Designing a minibinder against an HNH endonuclease domain

A phenylalanine on a loop is the landmark of this site on the target, an HNH endonuclease domain protein. Around it lie a leucine, an isoleucine and several polar or charged side chains. The binder is a helical protein of 67 residues.

Target sequence: MLRKFCRCGKIISQELKMCPECQAKYDNRIKTVDNKEAYKRYKANRKDFKEQKFYSSREWIFTRDVVKQRDNGICKLCESKDKLSFVDNVHHIEELKDNWSKRTNMDNLICLCDRCHYYVHKKYKKSIADKKEMQEKLRELLKG

Starting binder: SKIRRELREILRELNNGYINKKTLEIIAKYLEKLAKKELTEEEQKEFDEAKKELEKKEKALKEADKQ

This is the structural model for those sequences.
Amino acid sequence: MLRKFCRCGKIISQELKMCPECQAKYDNRIKTVDNKEAYKRYKANRKDFKEQKFYSSREWIFTRDVVKQRDNGICKLCESKDKLSFVDNVHHIEELKDNWSKRTNMDNLICLCDRCHYYVHKKYKKSIADKKEMQEKLRELLKG
Amino acid sequence: SKIRRELREILRELNNGYINKKTLEIIAKYLEKLAKKELTEEEQKEFDEAKKELEKKEKALKEADKQ
Repeated sequence: MLRKFCRCGKIISQELKMCPECQAKYDNRIKTVDNKEAYKRYKANRKDFKEQKFYSSREWIFTRDVVKQRDNGICKLCESKDKLSFVDNVHHIEELKDNWSKRTNMDNLICLCDRCHYYVHKKYKKSIADKKEMQEKLRELLKG
Repeated sequence: SKIRRELREILRELNNGYINKKTLEIIAKYLEKLAKKELTEEEQKEFDEAKKELEKKEKALKEADKQ
């Protein structure tokens, strides 16, 4: 029967990858990584659950419909560029994660189409200065 | 084409059961703006369909206002 060396120096059968002790250490290391990932998912899911619950709430649905009526169902950013597009998203100018207390504040809500919503989020991600500039522009659009 | 996408969005919105009077006015203004442009044959077909549907909704709104 052919034999080989484990990395730890033990002689093992050739069809094995490692000795039982090294296998146990490897398995324990994998479990530890999985536990860290599970904890990260738990934290992310708890935060996402709060926002998901809000977006399905009667409070949000009522507010969203009122904002859509205020904005006549059109994308305000497209309107400012002399273009017509219809609302796909009622966007929080200050995001839920940054200011929960403004979640139903009409002055913090604006109708955007999908393309403008994507553009706004790109600006939010680019830099803190670009985010603040974009937020101010959106607030100005609400003043008319 | 950008014009065709906008016309298809207008048609979708005109078939929305919750469309209000101000939205109809906005669509009407946009279609008047488009009427001054040279449209492709496909754009013209979609324009004519949007205009027809707009007039249908405007008539229905006027009938509701009488009641």

The structures here are computed, and every change in binding is a prediction rather than a measurement. At the outset, the binder's first two helices meet the target's F86 and L84, and the second also reaches N72, I74 and D82. Each edit is made to the binder and judged against the working design, the best one so far.

Design 1. E13D shortens a first-helix glutamate that rests against the target's F86. The modelled interface deteriorates, and the binder can no longer be placed with confidence. Aspartate keeps the charge but holds it closer to the backbone and offers less carbon surface, which may suit an aromatic neighbour poorly.

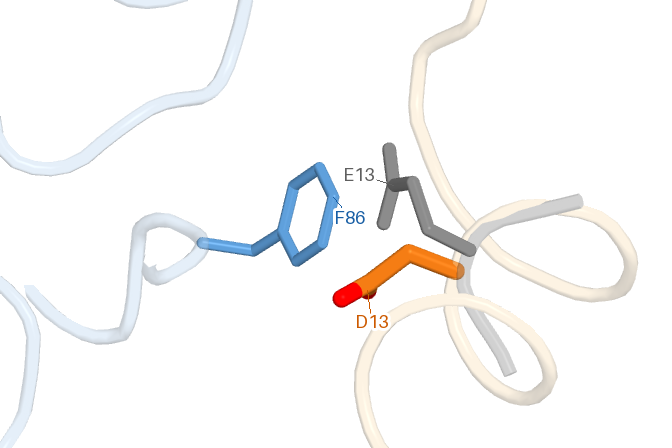
E13D beside the target's F86, with the old side chain in gray, the new one in orange and target residues in blue. Each close-up shows one of several predicted models, with close polar atoms joined by dashes; some don't hold up in repeat predictions, and the text doesn't count them.

Design 2. I26L swaps isomers in the second helix, where the isoleucine lies against the target's N72 and I74. The result is a poorer modelled interface, with no dependable binding position. Leucine is just as hydrophobic but branches farther from the backbone, so shape is the likely issue.

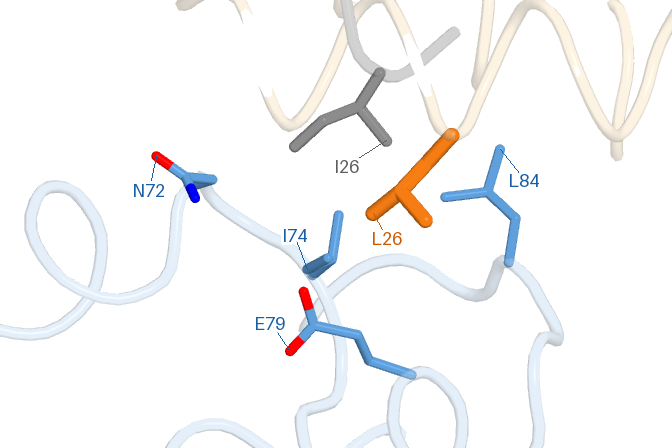
I26L with the target's N72, I74, E79 and L84.

Design 3. Y30S removes a second-helix aromatic ring that covers the target's L84. The modelled interface holds about level. Serine only grazes L84 and the binder shifts, so that its K2 leaves the target's like-charged K83 and its I10 leaves F86. Relief of repulsion might offset the lost packing. The edit is not kept.

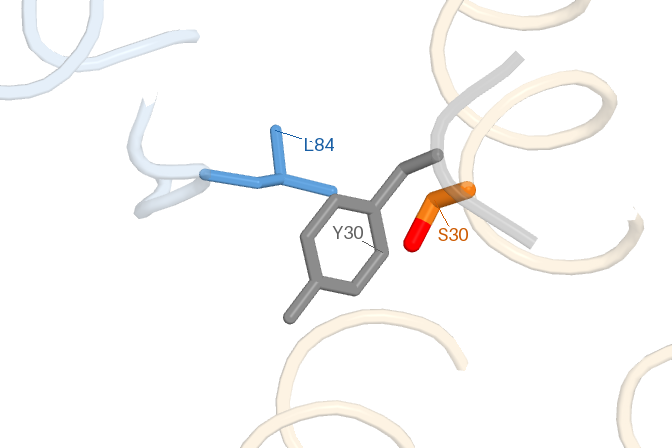
Y30S near the target's L84.

Design 4. K33L replaces the second-helix lysine that forms a salt bridge with the target's D82. Here the modelled interface deteriorates sharply, leaving the binder's placement uncertain. A bulky nonpolar group may be an awkward neighbour for a carboxylate, which favors water or a polar partner.

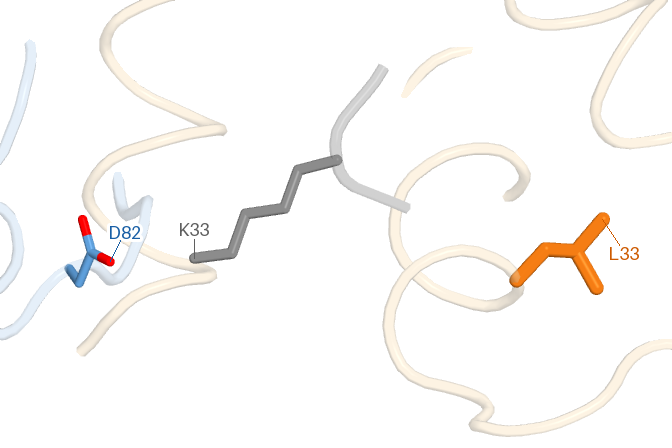
K33L near the target's D82.

Design 5. K33P puts proline in place of the same lysine, the partner of the target's D82. Little changes in the quality of the modelled interface, and the edit is set aside. Proline makes no lasting target contact. The binder's N20 gains a hydrogen bond to the target's N72, while its I26 loses N72 and its K2 stops leaning on the target's K83. The salt bridge thus appears dispensable, and its loss alone cannot explain the leucine result.

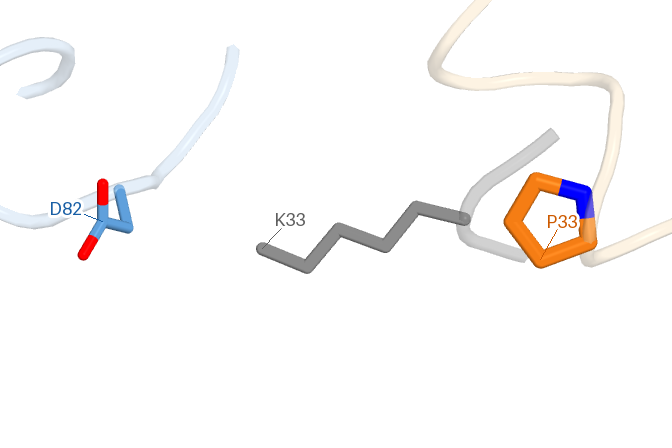
K33P near the target's D82.

Design 6. E13P substitutes proline for the glutamate lying against the target's F86. The modelled interface deteriorates, and no reliable arrangement of the two proteins emerges. Proline lacks the backbone NH that a helix uses for hydrogen bonding, so it may distort this stretch of the binding face.

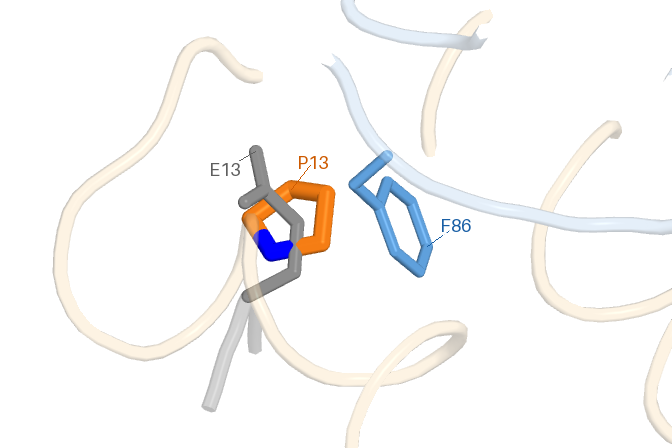
E13P beside the target's F86.

Design 7. Y30V exchanges the tyrosine over the target's L84 for a small, branched hydrophobic residue. A large deterioration of the modelled interface follows, with no trustworthy docking. Since serine is tolerated, loss of the ring is an incomplete explanation. Valine's branching next to the backbone may fit this helical position badly.

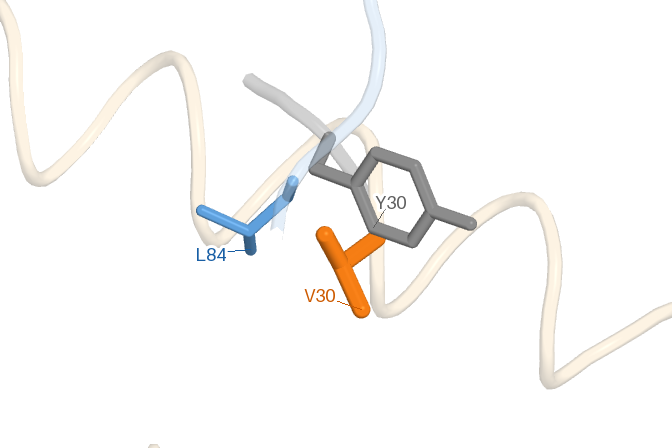
Y30V near the target's L84.

Design 8. K22E reverses the charge of a second-helix lysine that leans on the target's N72. The modelled interface comes out worse, and the binder's position is unresolved. The lysine has no salt bridge to lose, so its long carbon chain may be what counts, or an acid may be unwelcome here.

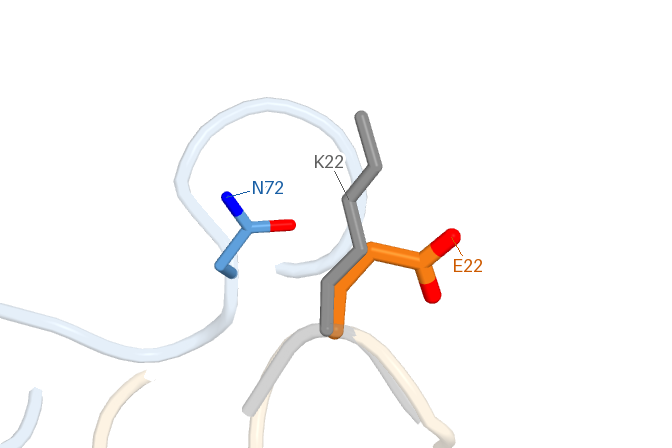
K22E beside the target's N72.

Design 9. I27A trims a second-helix isoleucine that presses against the target's F86. With alanine, the modelled interface deteriorates and lacks a convincing geometry. A lone methyl group probably leaves a gap beside the ring.

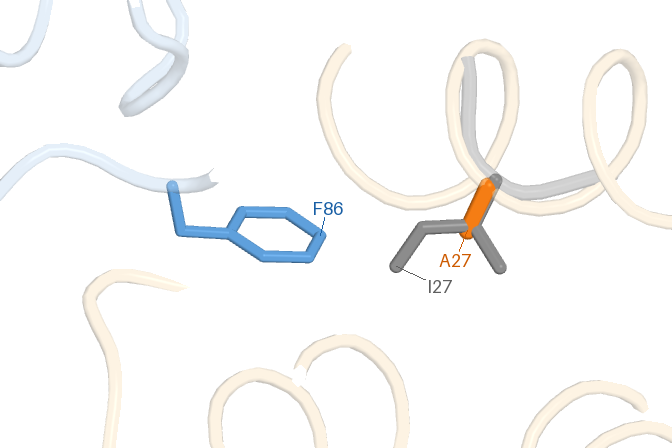
I27A beside the target's F86.

Design 10. T23V replaces a second-helix threonine, hydrogen-bonded to the backbone of the target's N72, with a nonpolar residue of similar shape. The modelled interface is essentially unchanged. Valine nestles against N72, and that packing seems to make up for the missing bond. The working design keeps threonine.

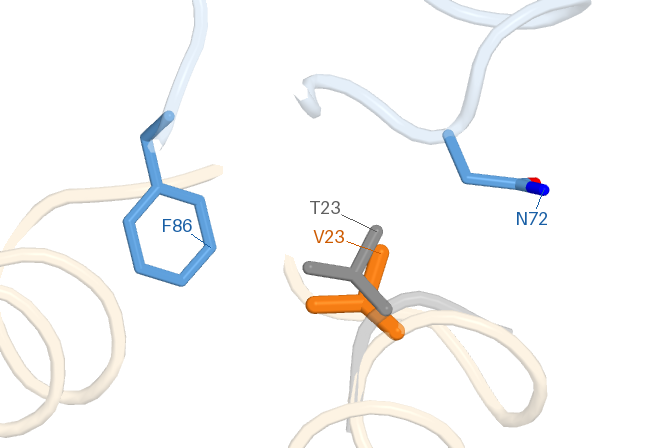
T23V with the target's N72 and F86.

Design 11. I10A cuts back the first-helix isoleucine that touches both L84 and F86 of the target. The modelled interface deteriorates severely, and the binder finds no well-defined seat. Alanine is probably too short to span the two hydrophobic side chains and shield them from water.

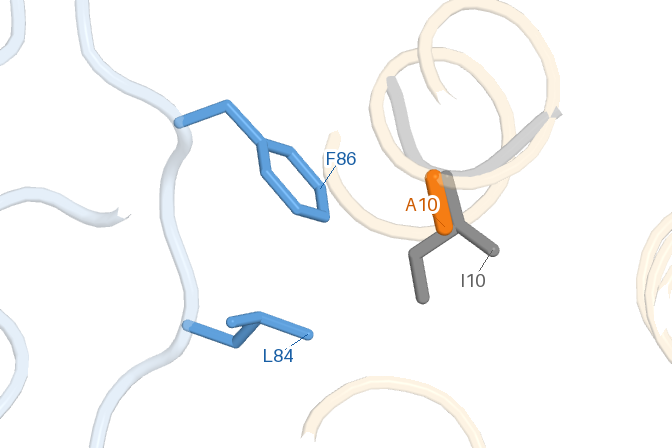
I10A with the target's L84 and F86.

Design 12. N20S shortens an asparagine in the loop between the binder's first two helices, where it has no consistent target contact. The modelled interface neither improves nor deteriorates appreciably. The binder shifts, but serine is equally unengaged, so there seems to be little to gain or lose. Asparagine stays.

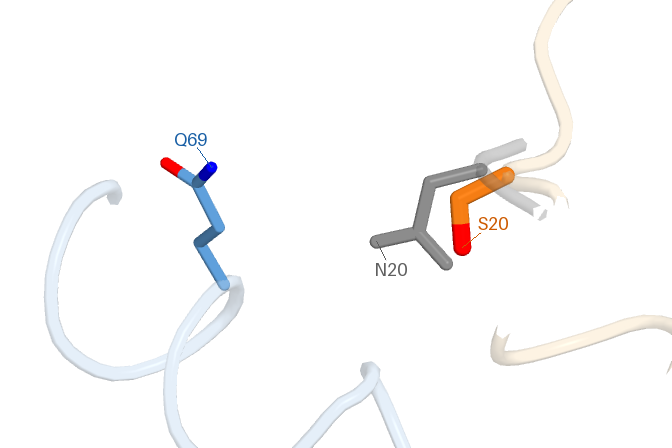
N20S near the target's Q69.

Design 13. I27L tries leucine in place of the isoleucine against the target's F86. This makes for a weaker modelled interface, without a secure placement. Taken with the alanine result, it suggests that the position needs isoleucine's shape as well as its bulk.

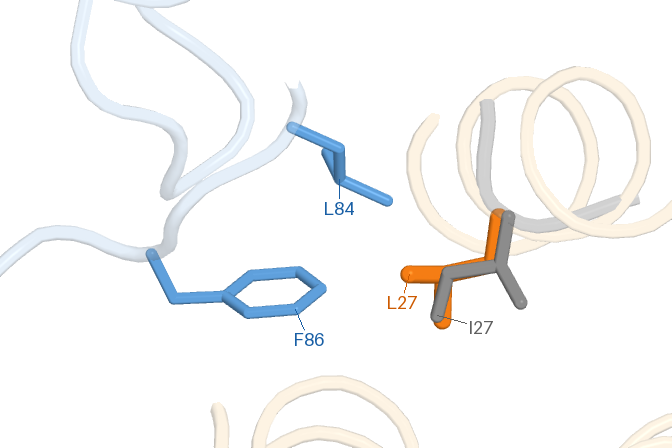
I27L with the target's L84 and F86.

Design 14. Y18F removes the hydroxyl from a loop tyrosine that has no persistent contact with the target. The modelled interface improves greatly. Phenylalanine settles against the target's K68, Q69, N72 and G73, at the end of a helix and the start of a loop, while the binder's K2 stops leaning on the target's K83. Without a hydroxyl that needs a hydrogen-bond partner, the ring can probably bury itself more easily, and glycine leaves it room. Y18F enters the working design.

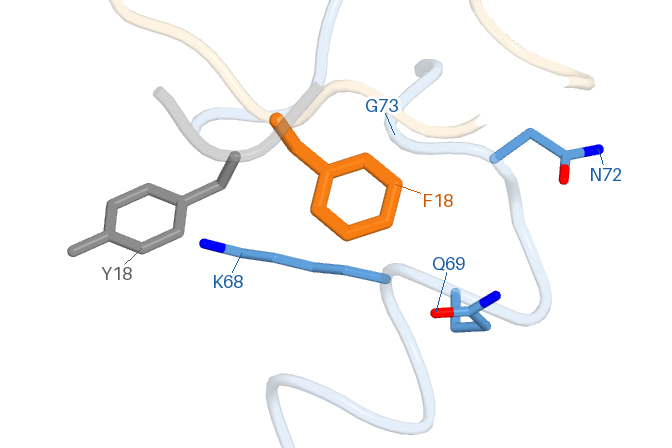
Y18F with the target's K68, Q69, N72 and G73.

Design 15. N20S is now made alongside F18, in a design where the asparagine lightly brushes the target's Q69 and N72. The modelled interface deteriorates steeply. Serine holds no regular contact, the binder moves, and its F18 loses the target's K68, Q69 and N72. Asparagine apparently helps position the loop, which matters once the ring is engaged. An edit that is neutral in one background can be costly in another.

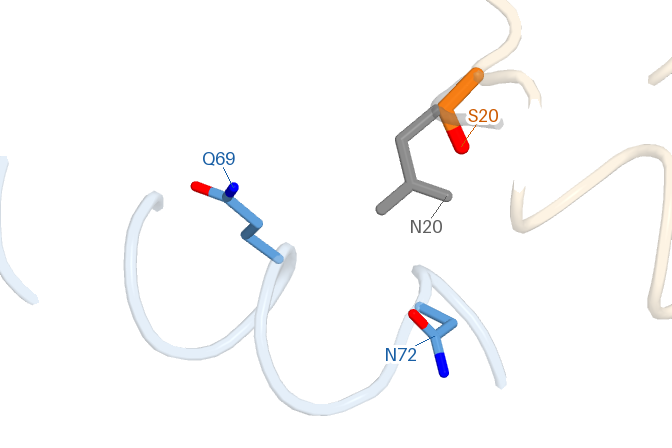
N20S with the target's Q69 and N72.

Design 16. E13N puts a shorter, neutral amide in place of the glutamate against the target's F86. A large improvement in the modelled interface results. Asparagine still lies against F86, so that contact alone does not explain the gain. The contrast with the similarly sized aspartate suggests a benefit from removing charge while keeping a normal backbone, although aspartate and proline were tried without F18. The working design now carries E13N/Y18F.

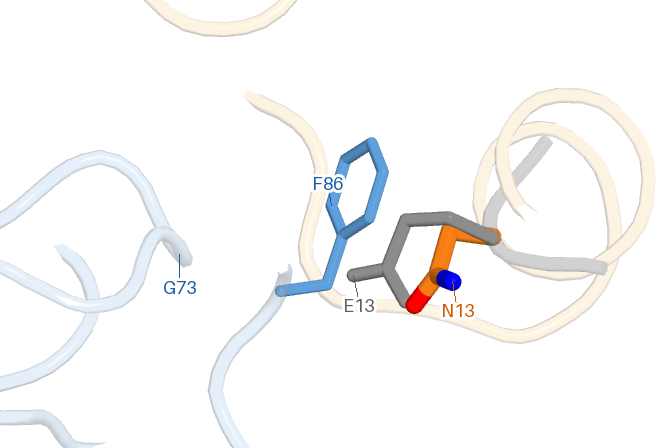
E13N with the target's G73 and F86.

Design 17. Y30D places an acid where tyrosine covers the target's L84. The modelled interface deteriorates heavily, and where the binder sits becomes unclear. A carboxylate is probably costly beside leucine and might also be repelled by the target's D82, problems that neutral serine avoids.

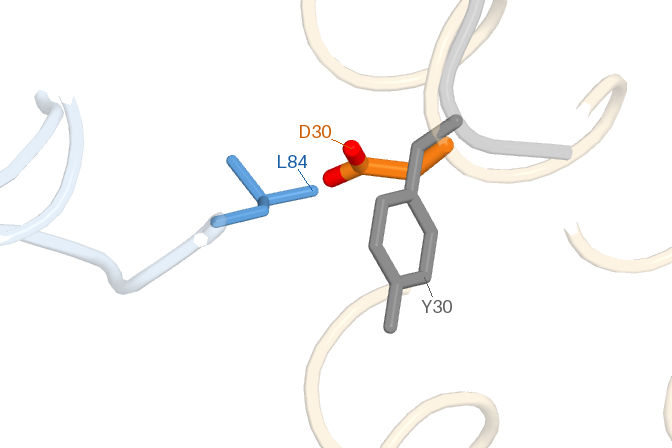
Y30D near the target's L84.

Design 18. N20D turns the loop amide into an acid. In the working design, this asparagine now hydrogen-bonds to the backbone of the target's Q69 and to N72, against which it also rests. The modelled interface is much worse for the edit. Aspartate merely skims the target's K4, Q14 and N72. The binder's F18 loses the target's K68 and G73, although its I26 regains N72 and I74. Aspartate's side chain cannot donate a hydrogen bond, which probably unseats the loop.

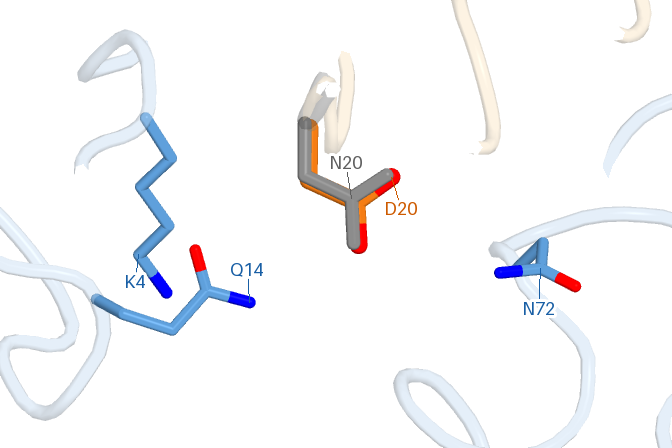
N20D with the target's K4, Q14 and N72.

The best design overall is design 16, E13N/Y18F. Its predicted interface is confident and far better than the starting one.

Final binder: SKIRRELREILRNLNNGFINKKTLEIIAKYLEKLAKKELTEEEQKEFDEAKKELEKKEKALKEADKQ

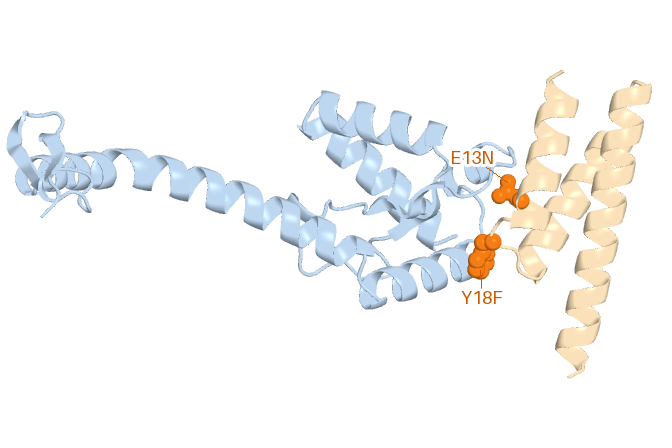
The final complex, with the target in pale blue, the binder in pale orange and the side chains changed from the start as orange spheres.

The predictions favor a binder that covers two patches of this target. At L84 and F86, they favor isoleucine at binder positions 10 and 27 and a neutral asparagine at 13, with the binder's E9 also resting on F86. At the target's K68, Q69, N72 and G73, they favor phenylalanine at binder position 18, supported by an asparagine at 20 that hydrogen-bonds to Q69 and N72.

Around these patches, the binder's K22 and T23 meet the target's N72, its Y30 covers L84, and its K33 pairs with D82. Valine at 23, serine at 30 and proline at 33 are each tolerated in the starting design, without predicted gain. Isoleucine is preferred to leucine at 26, though it has no steady contact in the final model.

The predictions disfavor acids at binder positions 13, 20, 22 and 30, alanine at 10 or 27, leucine at 27 or 33, proline at 13 and valine at 30. They also disfavor a ring hydroxyl at 18 and, once phenylalanine is there, serine at 20.